Biochemist: The target is a transcriptional repressor from Hyphomicrobiales, possibly just one domain of it.

Target sequence: MRGAGHDHDHNHDHGRGAAAAGAGRLTPGRKAVLDILERARRPIGAYGMIDLLAESVGRRPAPTQVYRALDFLVEQGLVHRLASRNAFLACGHSHGASEPVAFLICDGCGHVDEATSPALAADVAAVAGKRGFAPRAQIIEIAGRCAACVTKDDSVPSPLVGEG

Starting binder: HHRHRSREDILDQFAKIIVRLIERLLERFARQKDDFNRPIEEYLNARYRDENGRVVPMDARVILEADRDGHLEIYIILEGDSGFFFPIRRR

Predicted starting complex, target first:
């Protein structure tokens, strides 16, 4: 997948470009992928994306078209790849690649929250700086079960009754 | 009462584990600089204290890999057997 050093001079978009600067390069296929991710608001794997696109468009897309669309959306910062899930999620915020971004993932319901911490960012930068190391991206994935899924016992179903 | 548990607070409670994983990764990276074409993984058996004071075991690992332009990216994956809480934002 990393060997695709291809010039992109064959764009067959039908759109009237100029909707927005960030969205000006979205072909219908890329837009369809992003729209599905934005509506789902949970991680979707590439195979799941193929199935959802087939339902939405009425034709099953070639897997390479789906991977290419996802790769483009990740490069644009509109979509995040979650390594632990081999899945993709629409980005809730535009942010630079230099600070750590955490995804809090519930194994019970699939809910994902984004989080950052200036203190953590400073600590990571200090450790990396001692070694002369500057990673392009720092993605943190924390998996567990959210309060609702932990308390989803039929006998004690209250999310507002916290320990304090 | 859930208002004290922001997403930032949750992330901060894992900060020591995250920093330790990165330190181990960079130490290994410094010793094995001759192979950048394959992902490098390190892991740590970790424990954290949940909101109820329980000590929860956690699988913690870090992955260093190159993106398609050759730039290095770090992925940190923390998985526990017990749940964690997010504060529910009112709005």
């Amino acid at each position: 997948m990393r060997g695709a050093g291809h010039d992109h001079d064959h764009n067959h978009d039908h759109g009237r470009g100029a909707a927005a600067a960030g969205a000006g390069r979205l072909t219908p296929g890329r837009k369809a992928v992003l729209d599905i991710l934005e509506r789902a608001r949970r991680p979707i794997g590439a195979y799941g994306m193929i199935d959802l696109l087939a339902e939405s468009v009425g034709r099953r897309p070639a897997p390479t078209q789906v991977y290419r669309a996802l790769d483009f959306l990740v490069e644009q910062g509109l979509v995040h790849r979650l390594a632990s899930r081999n899945a993709f999620l629409a980005c809730g915020h535009s942010h630079g690649a230099s600070e750590p971004v955490a995804f809090l993932i519930c194994d019970g319901c699939g809910h994902v929250d984004e989080a950052t911490s200036p203190a953590l960012a400073a600590d990571v930068a200090a450790v990396a700086g001692k070694r002369g190391f500057a990673p392009r991206a720092q993605i943190i994935e924390i998996a567990g079960r959210c309060a609702a899924c932990v308390t989803k016992d039929d006998s004690v179903p209250s999310p507002l009754v916290g320990e304090g | 009462h859930h208002r004290h548990r922001s997403r930032e607070d949750i992330l901060d409670q894992f900060a020591k584990i995250i920093v330790r994983l990165i330190e181990r990764l960079l130490e290994r990276f410094a010793r094995q600089k001759d192979d950048f074409n394959r992902p490098i993984e390190e892991y740590l058996n970790a424990r954290y204290r949940d909101e109820n004071g329980r000590v929860v075991p956690m699988d913690a690992r870090v992955i260093l890999e190159a993106d398609r332009d050759g730039h290095l990216e770090i992925y940190i994956i923390l998985e526990g057997d017990s749940g964690f809480f997010f504060p529910i934002r009112r709005r």

Structural biologist: All structures and outcomes here are computed predictions, and none has been confirmed by experiment.

Biochemist: What does E51->N/E79->L do to the binder?

Structural biologist: Loop residue E51 has no lasting target contact, and E79, in strand 3, grazes the target's S84, R85 and A143. Predicted binding is reduced. N51 stays clear of the target and L79 only brushes A143. Losing negative charge near R85 might matter, but the contacts offer no clear explanation.

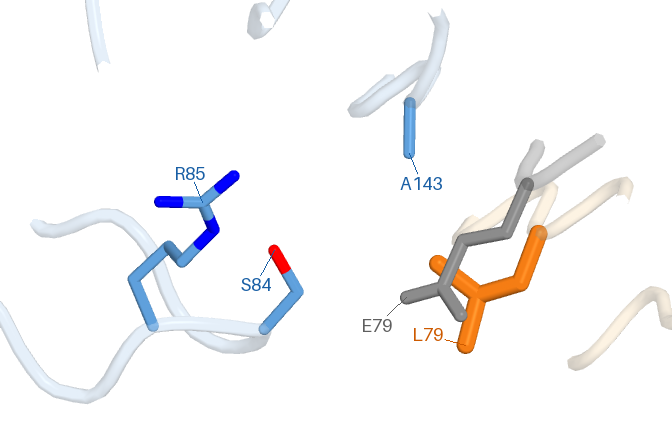
E79->L beside target S84, R85 and A143, with the old side chain gray, the new one orange and target residues blue. Only one of the repeated predictions is pictured each time, with dashes for its possible hydrogen bonds; some don't hold up in repeat predictions, and the text doesn't count them.

Biochemist: And E65->H/F84->H?

Structural biologist: E65, in strand 2, forms a salt bridge with target R81, while loop residue F84 rests on target A143 and G144. Predicted binding is unchanged. H65 loses the bridge and H84 just skims G144, so neither original contact seems essential here.

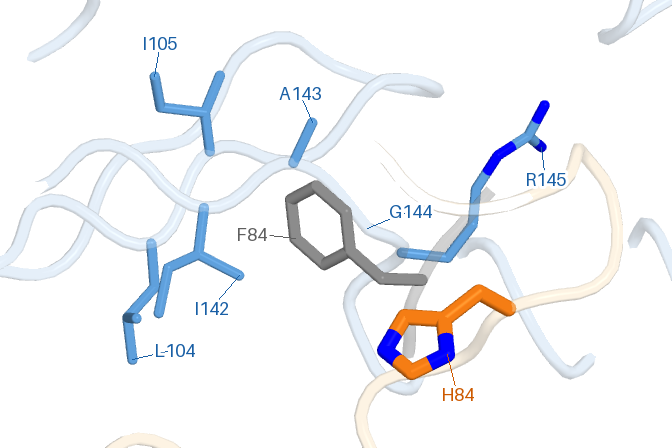
F84->H with target I142, A143, G144 and R145.

Biochemist: How about F14->S/I22->L/R68->F?

Structural biologist: In helix 1, F14 lies against target I142 and I22 against target V124. Loop residue R68 pairs with target E75. The variant is predicted to bind far worse, and the model cannot place it reliably. Serine probably leaves a hole in the hydrophobic face, though any of these changes could contribute.

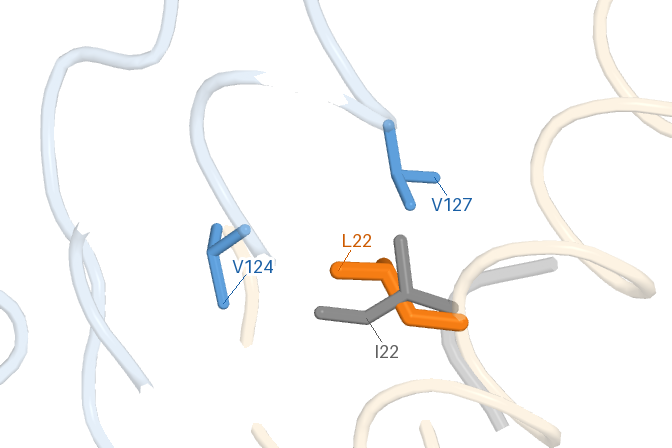
I22->L with target V124 and V127.

Biochemist: What happens with I74->G/F84->L?

Structural biologist: I74, in strand 3, contacts target F133 and P135 and makes backbone hydrogen bonds to target A137 and I139. F84 sits on target A143 and G144. Predicted binding is greatly reduced. G74 keeps the backbone bonds but loses the packing, while L84 touches G144 and bonds to target R145's backbone. I suspect the glycine, which also tends to destabilize strands.

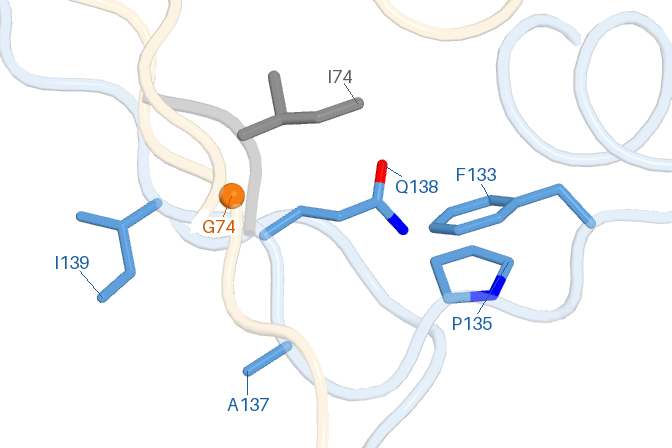
I74->G with target F133, P135, A137 and I139.

Biochemist: What about D12->E/E65->K/E73->I?

Structural biologist: D12, in helix 1, hydrogen-bonds to target S117, E65 pairs with target R81, and E73, in strand 3, touches target A137. These changes are expected to reduce affinity. E12 keeps its bond, K65 loses the bridge, and I73 hardly reaches target I139. Since the H65 variant tolerates losing that bridge, the cost may lie in positive charge near R81, or in the other changes.

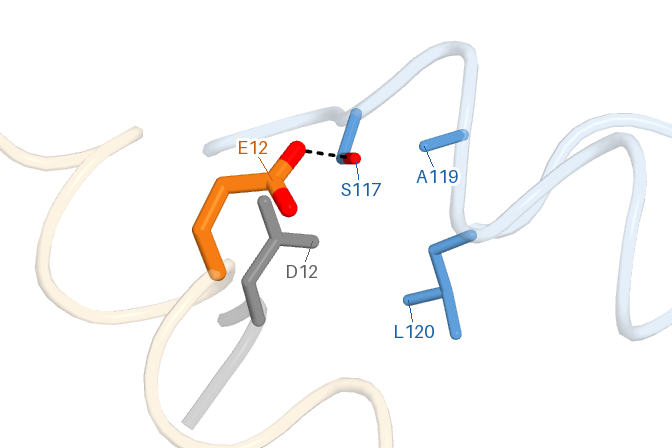
D12->E with target S117, A119 and L120.

Biochemist: And L11->I/L26->W/L72->D?

Structural biologist: In helix 1, L11 nestles among target A102, A115, T116, S117 and L120, and L26 meets target V127, A128, R131 and F133. Strand residue L72 touches F133 and bonds to target R136's backbone. Predicted binding is sharply reduced, with no dependable pose. Altered branching at 11 or bulk at 26 may spoil the fit, but neither is isolated.

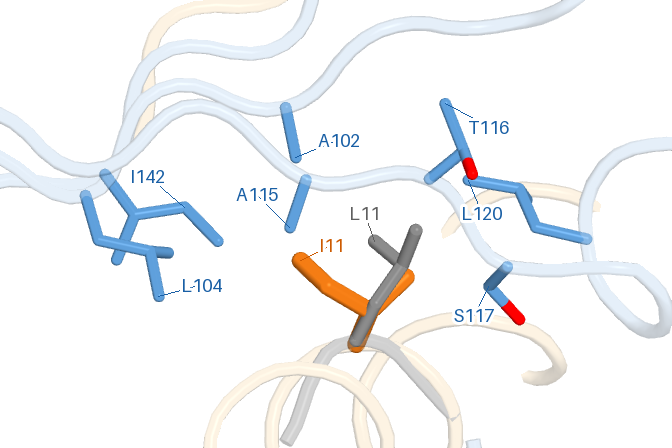
L11->I with target A102, A115, T116, S117 and L120.

Biochemist: What comes of I74->L/Y75->H?

Structural biologist: I74 packs against target F133 and P135, and its strand neighbour Y75 against target A83 and I139. Predicted binding is improved, and this variant becomes the parent. L74 retains its packing and backbone bonds and also reaches target Q138. H75 keeps tyrosine's contacts and adds a hydrogen bond to target E141. Either addition could explain the gain.

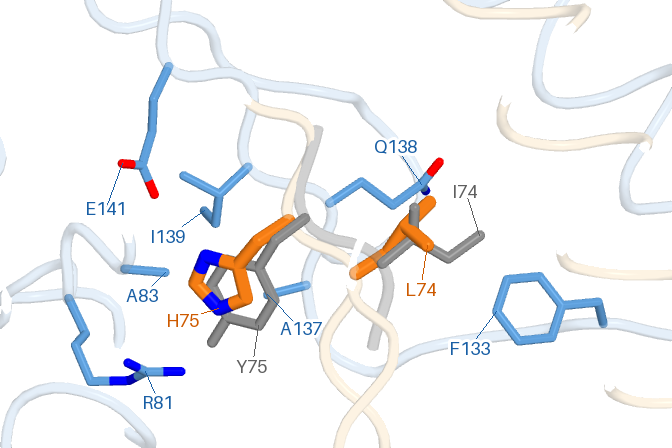
I74->L/Y75->H with target A83, F133, Q138, I139 and E141.

Biochemist: On that parent, what does L78->I/F85->Q/I88->F do?

Structural biologist: L78, in strand 3, contacts target I142 and makes backbone bonds to target E141 and A143. In the following loop, F85 leans on target R145, and I88 has no persistent contact. The variant is predicted to bind better, so all three changes join the parent. I78 preserves leucine's contacts, Q85 meets target V150, and F88 reaches target L104 and D113. The ring plausibly extends the hydrophobic interface, though the credit cannot be divided.

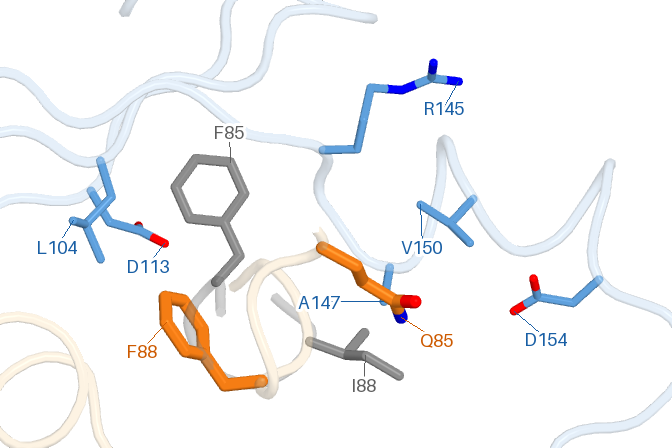
F85->Q/I88->F with target L104, D113, R145 and V150, the old binder superimposed on the new pose.

Biochemist: How does F29->L/N52->R/L72->D fare?

Structural biologist: Helix residue F29 touches target F133, loop residue N52 makes no stable contact, and L72 now offers only its backbone bond to target R136. Predicted binding is unchanged. L29 loses F133, R52 finds no partner, and D72 keeps the bond while touching target P135. A backbone role would explain why aspartate is tolerated, making it a less likely cause of the earlier large drop.

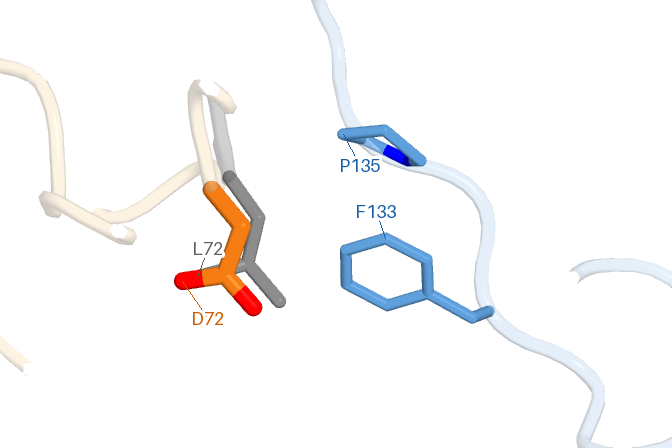
L72->D with target F133 and P135.

Biochemist: And R7->K/A15->K?

Structural biologist: In helix 1, R7 lies on target L104 and forms a salt bridge with target D113, while A15 grazes target L120. Expected affinity stays about level. K7 trades its bridge for a hydrogen bond to target E114's backbone. K15 contacts target A119 and L120 and pairs with target D123. Gains and losses may cancel.

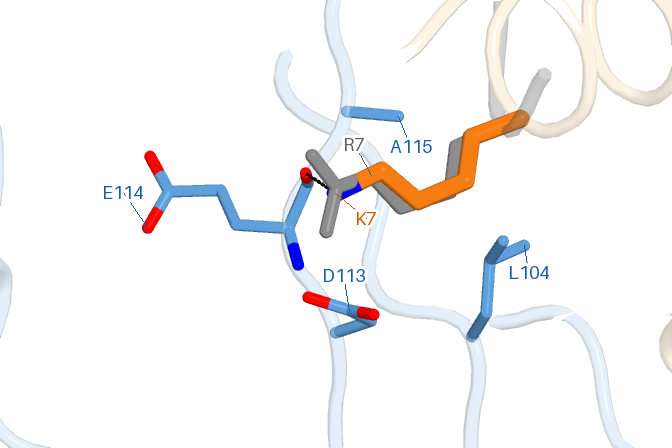
R7->K with target L104, D113 and E114.

Biochemist: What about F14->I/V19->I?

Structural biologist: F14 rests on target I142, and V19, along the same helix, brushes target L120, D123 and V127. The pair is expected to reduce affinity. I14 still touches I142, and I19 packs against target D123, V124 and V127, but binder L11 and F84 lose contacts. Reshaping this face perhaps shifts how the helix sits.

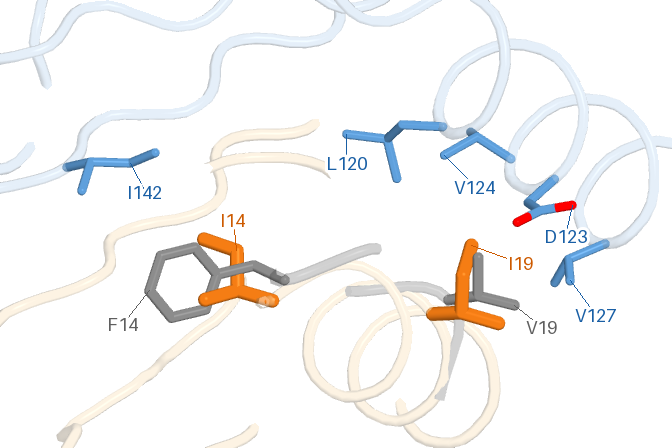
F14->I/V19->I with target L120, D123, V124, V127 and I142.

Biochemist: What does I10->M/D67->E/F84->E do?

Structural biologist: Helix residue I10 touches target L104, and D67, in strand 2, pairs with target R136. F84 now covers target I142, A143 and G144 and bonds to target R145's backbone. Predicted binding is greatly reduced. M10 and E67 keep their partners, but E84 disengages. Histidine is tolerated there in the starting design, so the likely problem is a charge facing this nonpolar patch.

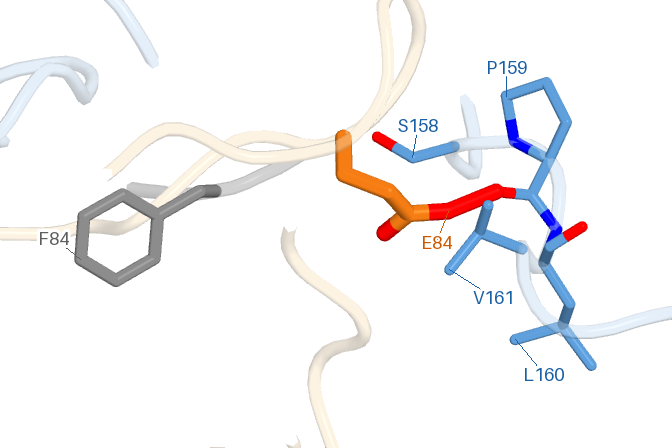
F84->E with target S158, P159, L160 and V161, the old binder superimposed on the new pose.

Biochemist: And R3->H/F86->W?

Structural biologist: R3, near the N-terminus, has no regular target contact. Loop residue F86 meets target L104, I105, G144 and R145, with a backbone bond to R145. Predicted binding is essentially the same. H3 remains free, and W86 keeps the bond while exchanging I105 and R145 packing for target I142 and A143. Apparently either aromatic fits.

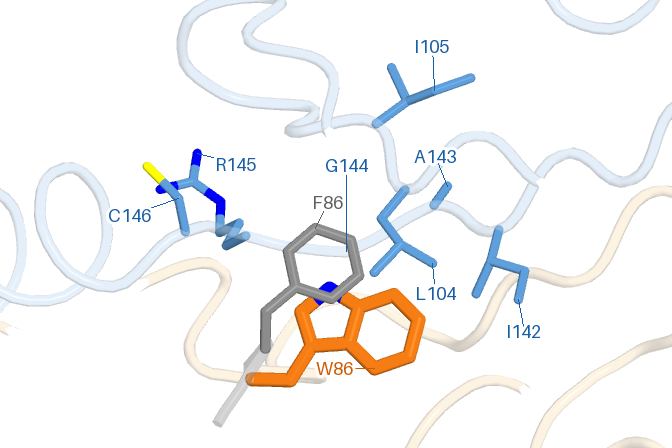
F86->W with target L104, I105, I142, A143, G144 and R145.

Biochemist: How about L72->F/L74->K?

Structural biologist: Both parent residues pair with the target's backbone, and L74 also touches target Q138. This variant is predicted to bind much worse. The backbone bonds survive, F72 contacts target F133 and P135, and K74 touches P135 and hydrogen-bonds to Q138. Despite those additions, partly burying lysine's charge is probably costly, and the ring may crowd the site.

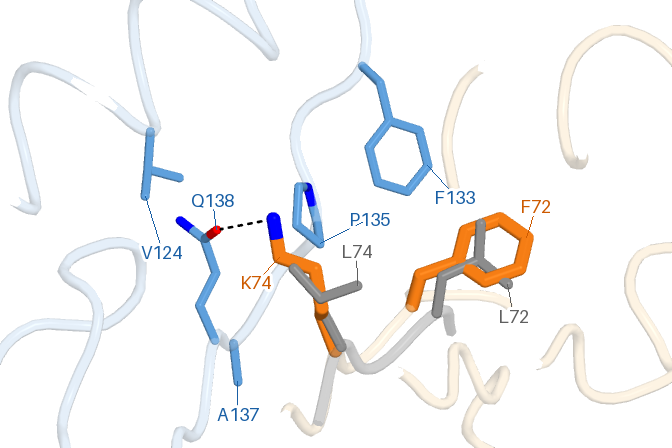
L72->F/L74->K with target F133, P135, A137 and Q138.

Biochemist: What happens with E8->D/L26->F/L72->Y?

Structural biologist: Helix residue E8 touches target S117, L26 meets target V127, R131 and F133, and L72 bonds to target R136's backbone. Predicted binding is reduced. The shorter D8 loses S117, F26 adds target A128, and Y72 reaches F133. Every variant with an aromatic at 26 or 72 fares worse, suggesting limited room, although other changes always accompany them.

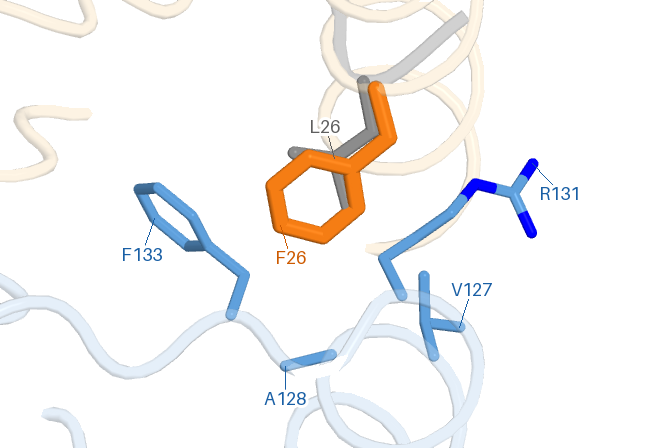
L26->F with target V127, A128, R131 and F133.

Biochemist: And L26->V/F29->M/E73->Y?

Structural biologist: L26 contacts target V127, R131 and F133, F29 also touches F133, and E73 now forms a salt bridge with target R136. Predicted binding is unchanged. V26 retains only R131, while M29 keeps F133 and gains a backbone hydrogen bond to R131. Y73 lies against target V74, R136 and A137, perhaps offsetting the lost bridge and binder H75's lost bond to target E141.

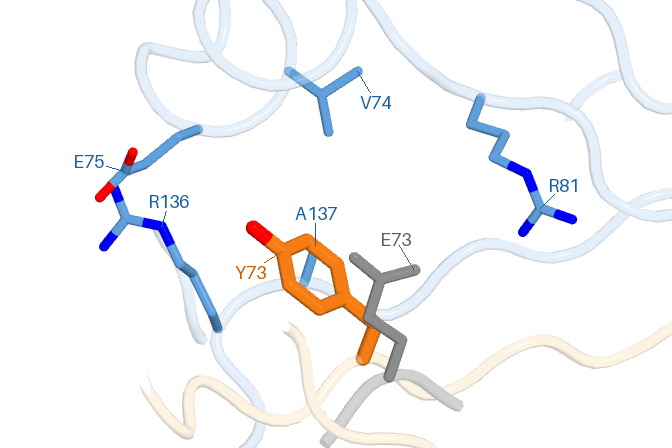
E73->Y with target V74, R136 and A137.

Biochemist: Which design is best overall?

Structural biologist: The parent carrying I74->L/Y75->H/L78->I/F85->Q/I88->F. It is predicted to bind far better than the start, with a confidently modelled interface.

Final binder: HHRHRSREDILDQFAKIIVRLIERLLERFARQKDDFNRPIEEYLNARYRDENGRVVPMDARVILEADRDGHLELHIIIEGDSGFQFPFRRR

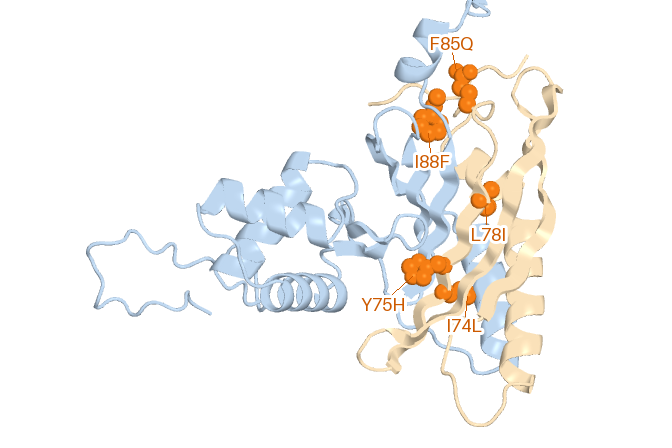
The final complex, with the target pale blue, the binder pale orange and side chains that differ from the start as orange spheres.

Biochemist: So what does this target want from a binder?

Structural biologist: The predictions favor a strand, binder residues 72 to 78, whose backbone pairs with the target between R136 and A143. Its side chains appear best aliphatic at 74 and 78, with histidine at 75 reaching target E141. Alongside, helix 1 presents hydrophobic L11, F14, I18, I22 and L26 to the surface formed by target L120, V124, V127, F133, I140 and I142. Loop aromatics at 84, 86 and 88 extend the interface over target G144 and L104.

Individual salt bridges seem more negotiable. Since the changes come in groups, the cautions are inferences: avoid shrinking binder F14, glycine or lysine at 74, negative charge at 84, and bulky rings at 26 or 72.